# Substitutions in an antibody Fv against an SCP2 sterol-binding domain

The target was the SCP2 sterol-binding domain-containing protein of Hydrogenobacter thermophilus.

Target sequence: MKASTDDFLRELKLIAHHMEEAYRSKLESITSPLLLVIRLPDGTDARFVISKRGIKLYQEEQDIPQKIFITYRDFMRVLEKPSRALRYIFEGKIKVVGDYRILMKIFENTL

Starting Fv, numbered sequentially along each chain: VH: EVQLVESGGGLVQPGGSLRLSCAASGFTFGDYNMDWVRQAPGKGLEWVADVYGEGPKEIYNQRFKGRFTLSVDRSKNTLYLQMNSLRAEDTAVYYCARPLGEDTEKVYWGQGTLVTVSS VL: DIQMTQSPSSLSASVGDRVTITCKASQDVGDILAWYQQKPGKAPKLLIYSADDLETGVPSRFSGSGSGTDFTLTISSLQPEDFATYYCQQRLVVPYTFGQGTKVEIK

Computed backbone of the complex, before any changes:
């Protein structure tokens, strides 16, 4: 299980890199950072800051008012079928705090 | 059969504390969000807080900042709401609820437990 | 916080009447809106989710419509068991706010 944590983080970092490339121009239009918190299968959290500088692993305590909370499993299922996002938001599987419109701008073409 | 049973309500003096329980049967918390919602006598519904059993952190209505704390005992399949520094305006029926899940189309509510905060 | 405002606050109606209740959100909530029914002394019961989808077991006389900021719950032919208070709730962003409620009473 401990090796699984590093494997999950490695996969998420790869996804983040691909998303940076795919959405570069939309990321550049972001005016405020968004914190994406992904709960891994072992109960630890992977935290990514989404901003005009990209999608980077969050290393420091930082007060980012716009937040999205999701599990690793649910995140991967949304990547597979983006229409799941709206239902998961309704169900509380995706928790949105603050200004959700940043997320919608980034991913509007994939929905 | 899915059931949610709240308990732990009662009469408490202002400034006191109370821990409410929501015992779940017929499902495990892992795939479901669980909400606490309250209703003061003769008033409307107010969302208090929630937790996703396997998922992200507990989220609170900021109106209750620092006074209410959620916790989950997965071995007992029970959700707790610890309420501290209680005030008269916290007098309400407290419900726990399971919102819609991916593999179910039904929302479940408990029958509620009454908290009365009075001198 | 997103404020949810219901109209009317109360209404009187007869069995068989068509009843319409509205809910306005202070911000665009897409279609992430639910309608609940509550009878005295009972827990709320979900009627409609995602603005227009009926919960399992809810009679077809209930319907929901709208998106964005303006939503409507309609009961096409009011039945004796429909006298209750109705609430809307947005679930797009925390906190998940409810409307103030609409009480439907017998005329």

All structures and binding outcomes were computed predictions, and none was checked by experiment.

## CDR-H3, CDR-L3 and the contacts around target Lys95

The first mutant was heavy p.Gly101Lys + light p.Arg91Ile + light p.Leu92Phe. Originally, the heavy Gly101 backbone hydrogen-bonded to target Arg87, light Arg91 lay against target Phe90 and hydrogen-bonded to its backbone, and light Leu92 touched target Tyr100. Predicted binding showed a large loss relative to the starting design, which remained the incumbent. The complex could not be modelled reliably, so the new contacts were unknown and no single substitution could be blamed.

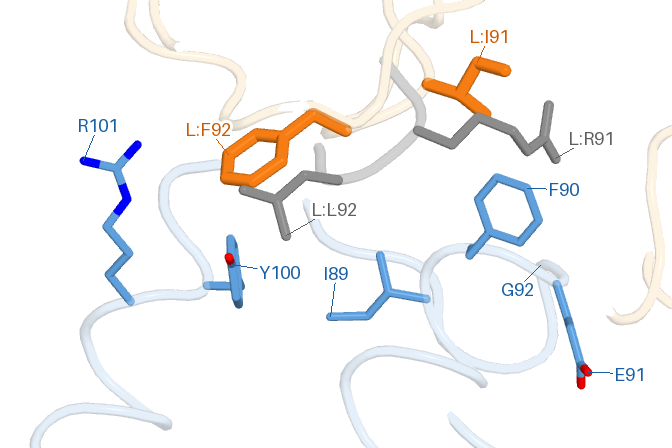
Light p.Arg91Ile + p.Leu92Phe near target Phe90 and Tyr100, with old side chains in gray, new ones in orange and target residues in blue. The close-ups each come from a single predicted structure, whose polar contacts are dashed; a bond that most other predictions lack is treated as absent in the text.

Heavy p.Asp50Phe replaced an aspartate that formed a salt bridge with target Lys95. It rendered the binder far less potent in predicted binding and was discarded. No dependable pose emerged, but a bulky, uncharged ring presumably deprived the lysine of its charge partner and may also have crowded it.

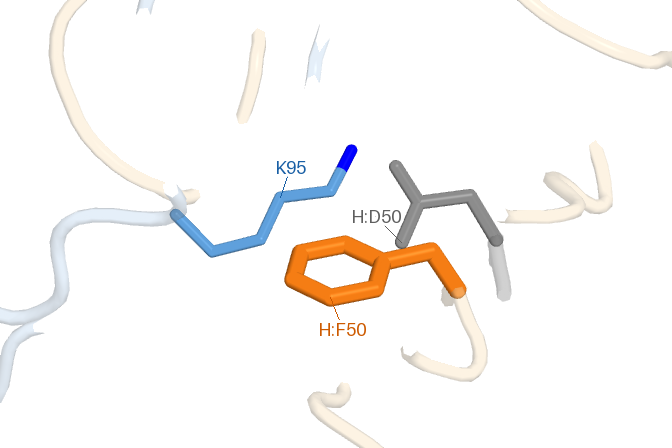
Heavy p.Asp50Phe beside target Lys95.

The next mutant combined heavy p.Asn33His + heavy p.Pro99Lys + light p.Val93Gln. Heavy Asn33 had touched target Gly92 and hydrogen-bonded to Lys95, heavy Pro99 had grazed target Glu91, and light Val93 had rested on target Val96 and Val97. When introduced together, these substitutions severely impaired predicted binding and were dropped. The binder's placement was uncertain, leaving no contacts from which to identify the cause.

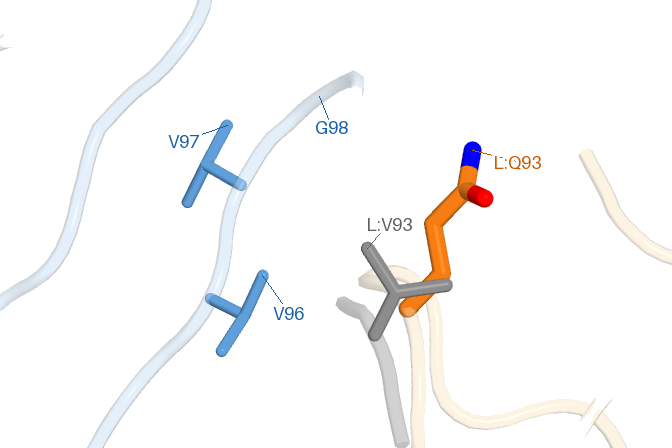
Light p.Val93Gln, superimposed on the earlier design's pose, with target Val96, Val97 and Gly98.

Heavy p.Asp103Glu + p.Glu105Lys altered CDR-H3, where Asp103 had no stable target contact and Glu105 only brushed target Arg87. The pair improved predicted binding, and this mutant became the incumbent. Neither new residue held a steady contact. Instead, heavy Glu102 gained packing and a salt bridge with target Arg87 while ceasing to pack against Tyr88. Heavy Lys57 reached target Phe69, and heavy Gly101 lost its hydrogen bond. The benefit may thus have been indirect and could not be assigned to either substitution.

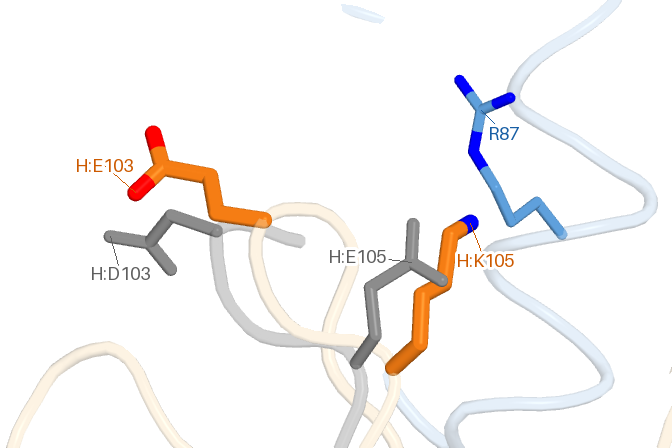
Heavy p.Asp103Glu + p.Glu105Lys with target Arg87.

Light p.Val93Ile enlarged a CDR-L3 residue that now touched target Val96, Val97 and Tyr100. When binding was modelled, the result was a loss relative to the incumbent, so valine stayed. Isoleucine kept target Val96 and Tyr100 but not Val97. Light Ile2 also parted from target Tyr100, and heavy Glu102 traded its salt bridge to target Arg87 for packing against Tyr88. The site seemed to have little room for an extra methyl group.

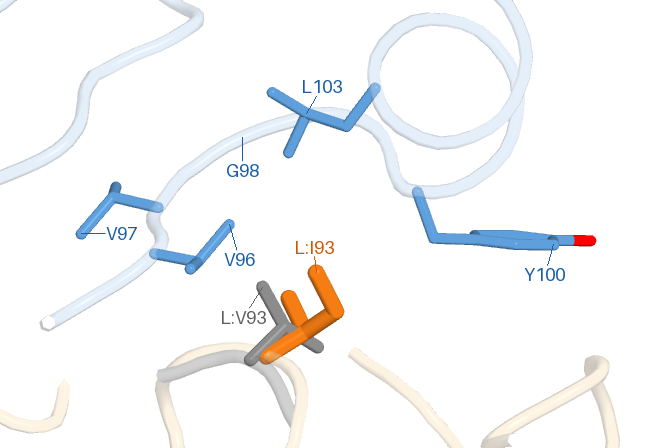
Light p.Val93Ile among target Val96, Val97 and Tyr100.

## CDR-H2, CDR-L1 and neighbouring contacts

Heavy p.Lys57Ile changed a CDR-H2 lysine that lay against target Phe69. The substitution made the binder more potent in predicted binding and was carried forward. Isoleucine contacted target Arg39, Phe69, Ile70, Thr71 and Lys95, and the heavy Gly55 backbone regained a hydrogen bond to target Arg39, although heavy Glu102 let go of target Arg87. A branched, uncharged side chain probably suited these strands better than a positive charge placed near two basic residues.

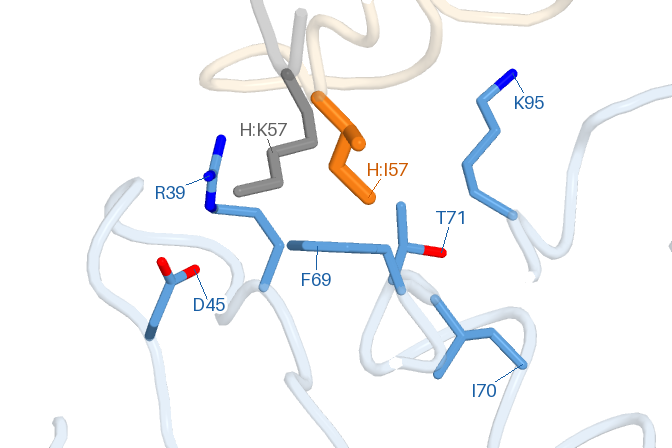
Heavy p.Lys57Ile with target Arg39, Phe69, Ile70, Thr71 and Lys95.

Heavy p.Gly53Lys + heavy p.Leu100Ile + light p.Val94Met spanned three loops. Heavy Gly53 had skimmed target Thr71, heavy Leu100 had leaned on target Phe90, and light Val94 had touched target Val97 and shared a backbone hydrogen bond with Val96. The combination greatly weakened predicted binding and was not kept. Heavy Lys53 made only marginal contacts, heavy Ile100 still met target Phe90, and light Met94 kept the backbone bond while packing against target Lys95 instead of Val97. Hydrogen bonds from heavy Tyr52 to target Asp74 and from heavy Pro56 to target Arg39 disappeared, suggesting a disturbed CDR-H2, though no substitution was isolated.

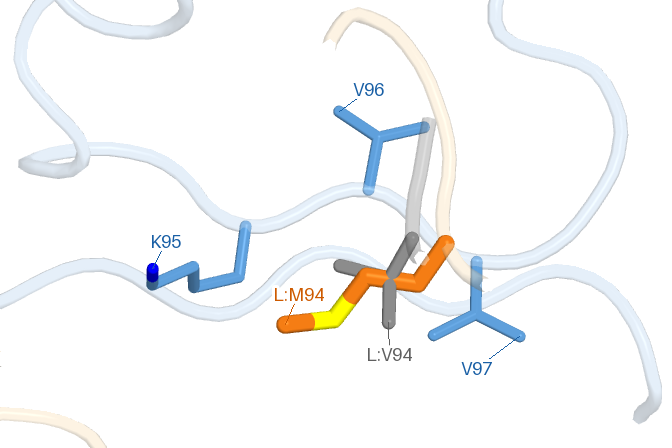
Light p.Val94Met alongside target Lys95, Val96 and Val97.

Light p.Ile32Val shortened a CDR-L1 side chain resting on target Phe90. When introduced into the incumbent, it had no appreciable effect on predicted binding and was not adopted. Valine preserved the contact, so the additional methyl group of isoleucine appeared dispensable.

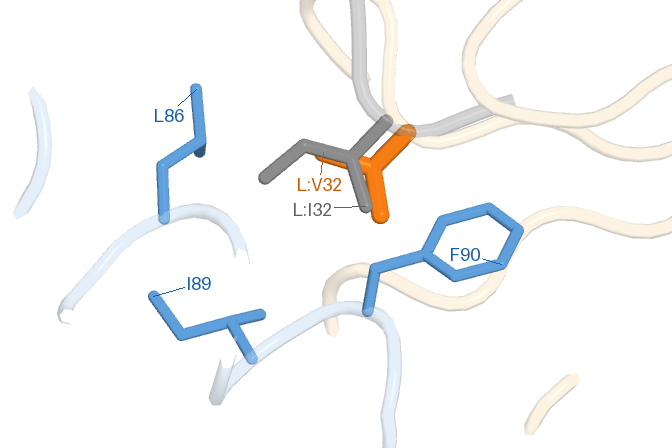
Light p.Ile32Val near target Leu86, Ile89 and Phe90.

Heavy p.Ile57Leu moved the branch point of the side chain covering target Arg39, Phe69, Ile70, Thr71 and Lys95. Predicted binding fell below that of the incumbent, which was retained. Leucine touched the same residues, but heavy Gly55 lost its hydrogen bond to target Arg39, and the restored salt bridge between heavy Glu102 and target Arg87 evidently did not compensate. Branching close to the backbone may have helped isoleucine position the loop.

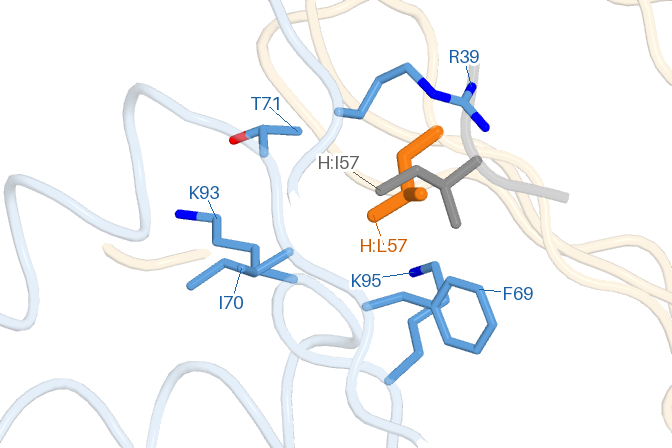
Heavy p.Ile57Leu with target Arg39, Phe69, Ile70, Thr71 and Lys95.

Light p.Val29Ile + p.Gly30Leu + p.Ile32Val altered CDR-L1, where Val29 grazed target Tyr100, Gly30 had no lasting contact and Ile32 touched target Phe90. The set was predicted to render the binder more potent, and all three substitutions entered the incumbent. Light Ile29 remained peripheral, light Leu30 reached target Met104, and light Val32 met target Leu86 as well as Phe90. Wider hydrophobic coverage of the target's helices was a plausible reason. Because light p.Ile32Val alone had been neutral, the gain probably required at least one of the other two.

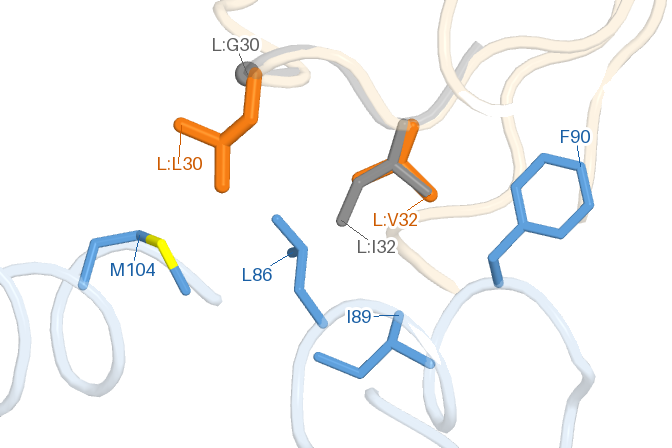
Light p.Gly30Leu + p.Ile32Val with target Leu86, Phe90 and Met104.

Heavy p.Pro56Asn replaced a CDR-H2 proline whose backbone hydrogen-bonded to target Arg39. It left predicted binding essentially unchanged, and proline was kept. Asparagine only brushed that arginine and heavy Ile57 lost target Phe69, whereas heavy Glu54 gained contact with target Arg73. These shifts may have offset one another.

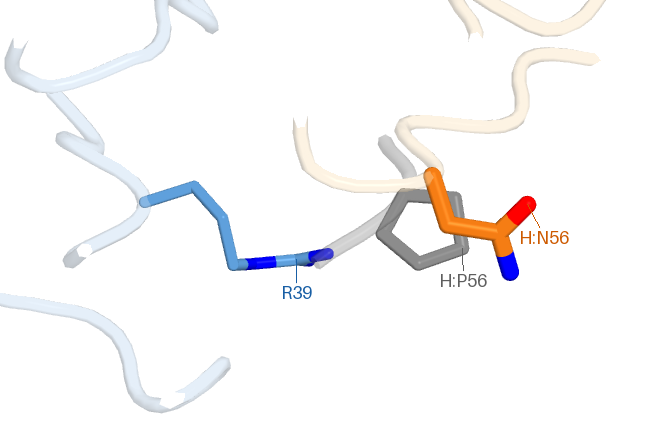
Heavy p.Pro56Asn beside target Arg39.

## The surface around target Phe90 and Lys93

Heavy p.Asp31Ser removed a CDR-H1 charge in glancing contact with target Lys93. In this binder it had no evident effect on computed binding, and the incumbent stood. Serine touched the lysine just as lightly, consistent with a position that contributed little.

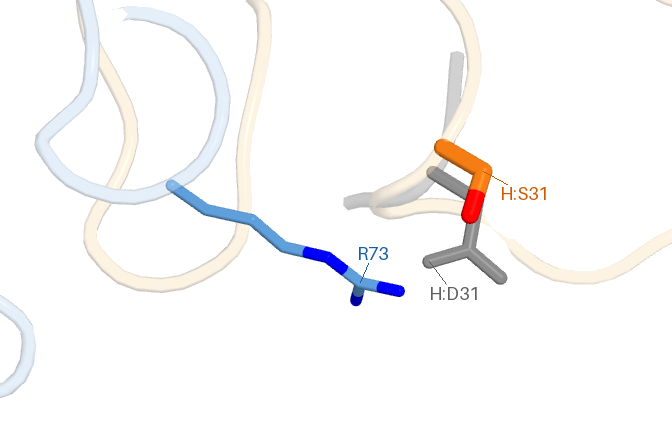
Heavy p.Asp31Ser with target Arg73.

Light p.Arg91Thr shortened the CDR-L3 residue that both lay against target Phe90 and hydrogen-bonded to its backbone. The modelled result was a large loss of binding relative to the incumbent, so arginine stayed. Threonine scarcely reached target Ile89 and Phe90, and new hydrogen bonds from heavy Asn33 to the target backbone at Glu91 and Gly92 did not rescue it. Arginine probably supplied both the length to pack and a donor at the necessary distance. Its removal may also have contributed to the loss in the first mutant.

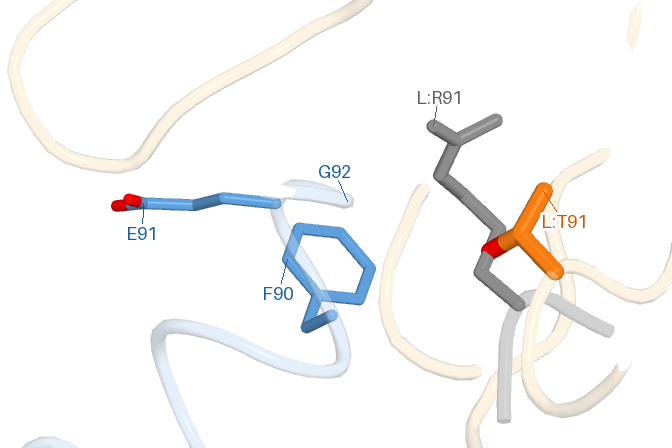
Light p.Arg91Thr near target Phe90, Glu91 and Gly92.

Heavy p.Tyr52Pro + p.Pro56Ser + p.Ile57Val changed three CDR-H2 residues. Heavy Tyr52 had touched target Thr71, Asp74 and Lys93 and hydrogen-bonded to the aspartate, heavy Pro56 had bonded through its backbone to target Arg39, and heavy Ile57 had covered the strands around target Phe69. The combination weakened predicted binding and was set aside. Heavy Ser56 kept the backbone bond, but heavy Pro52 merely grazed target Lys95 and heavy Val57 retained only target Phe69. Reduced contact at positions 52 and 57 was the likely cause, although their effects were not separated.

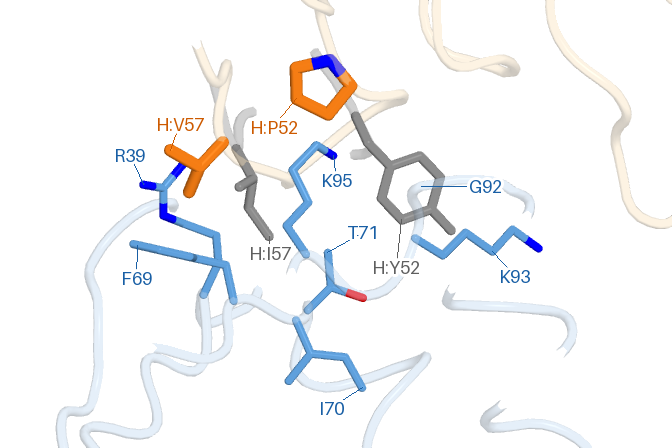
Heavy p.Tyr52Pro + p.Ile57Val with target Arg39, Phe69, Thr71, Lys93 and Lys95.

Heavy p.Pro99Met replaced the proline at the base of CDR-H3, which lightly touched target Glu91. It improved predicted binding when introduced, and the mutant became the incumbent. Methionine made only faint contact with target Phe90 and Glu91, so the contacts did not explain the gain. Relief of proline's backbone constraint or better packing within the binder was possible. Lysine had appeared here only alongside other substitutions and offered no clean comparison.

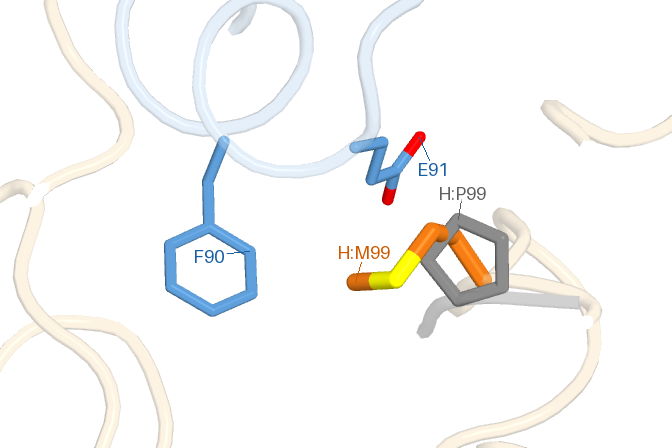
Heavy p.Pro99Met near target Phe90 and Glu91.

Heavy p.Asp31Tyr + light p.Leu30Ile altered an aspartate that skimmed target Lys93 and a leucine that now rested on target Leu86 and Met104. The pair had no clear effect on predicted binding and was not adopted. Heavy Tyr31 only brushed target Arg73 and Lys93, while light Ile30 kept both hydrophobic contacts, which probably accounted for the parity.

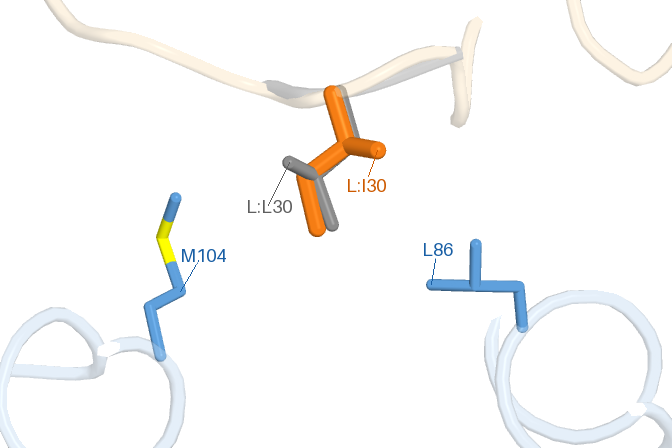
Light p.Leu30Ile with target Leu86 and Met104.

## The interface as a whole

The best design carried heavy p.Lys57Ile + p.Pro99Met + p.Asp103Glu + p.Glu105Lys and light p.Val29Ile + p.Gly30Leu + p.Ile32Val. It was predicted to bind far better than the starting design, and its interface was modelled with confidence.

Final sequence: VH: EVQLVESGGGLVQPGGSLRLSCAASGFTFGDYNMDWVRQAPGKGLEWVADVYGEGPIEIYNQRFKGRFTLSVDRSKNTLYLQMNSLRAEDTAVYYCARMLGEETKKVYWGQGTLVTVSS VL: DIQMTQSPSSLSASVGDRVTITCKASQDILDVLAWYQQKPGKAPKLLIYSADDLETGVPSRFSGSGSGTDFTLTISSLQPEDFATYYCQQRLVVPYTFGQGTKVEIK

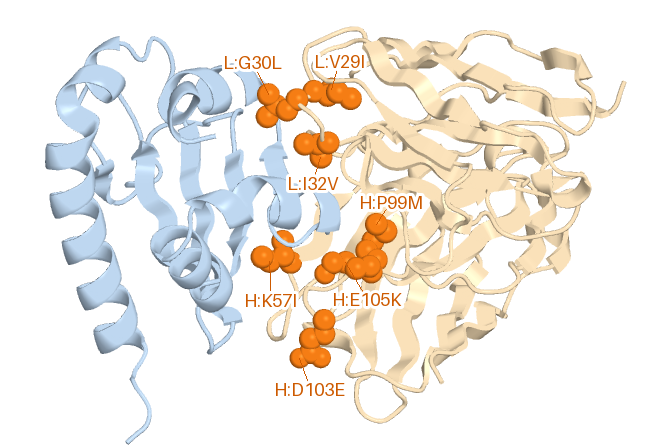
The whole final complex, with the target in pale blue, the binder in pale orange and side chains that differ from the start as orange spheres.

On the target's strands, the predictions favored closely fitted hydrophobic side chains beside specific polar partners. Isoleucine at heavy 57 was preferred to lysine or leucine over target Phe69 and Ile70, and valine at light 93 to isoleucine against target Val96 and Val97. Heavy Asp50 and Asn33 supplied a negative charge and a hydrogen bond for target Lys95. Backbone hydrogen bonds tied CDR-H2 to target Arg39 and light Val94 to target Val96.

On the helices, the predictions favored enclosing target Phe90 with heavy Leu100 and light Val32, Ala34, Tyr49 and the long, hydrogen-bonding Arg91. The preferred designs also placed an aliphatic residue at light 30 against target Leu86 and Met104 and surrounded target Tyr100 with light-chain contacts. Heavy Tyr52 hydrogen-bonded to target Asp74, and heavy Glu102 formed a salt bridge with target Arg77. Methionine was favored over proline at heavy 99 despite little direct contact, while heavy 31 and 56 tolerated change.

The clearest changes to avoid, according to the predictions, were replacing heavy Asp50 with a bulky nonpolar residue, shortening light Arg91, and seemingly conservative swaps that altered side-chain shape at heavy 57 or light 93.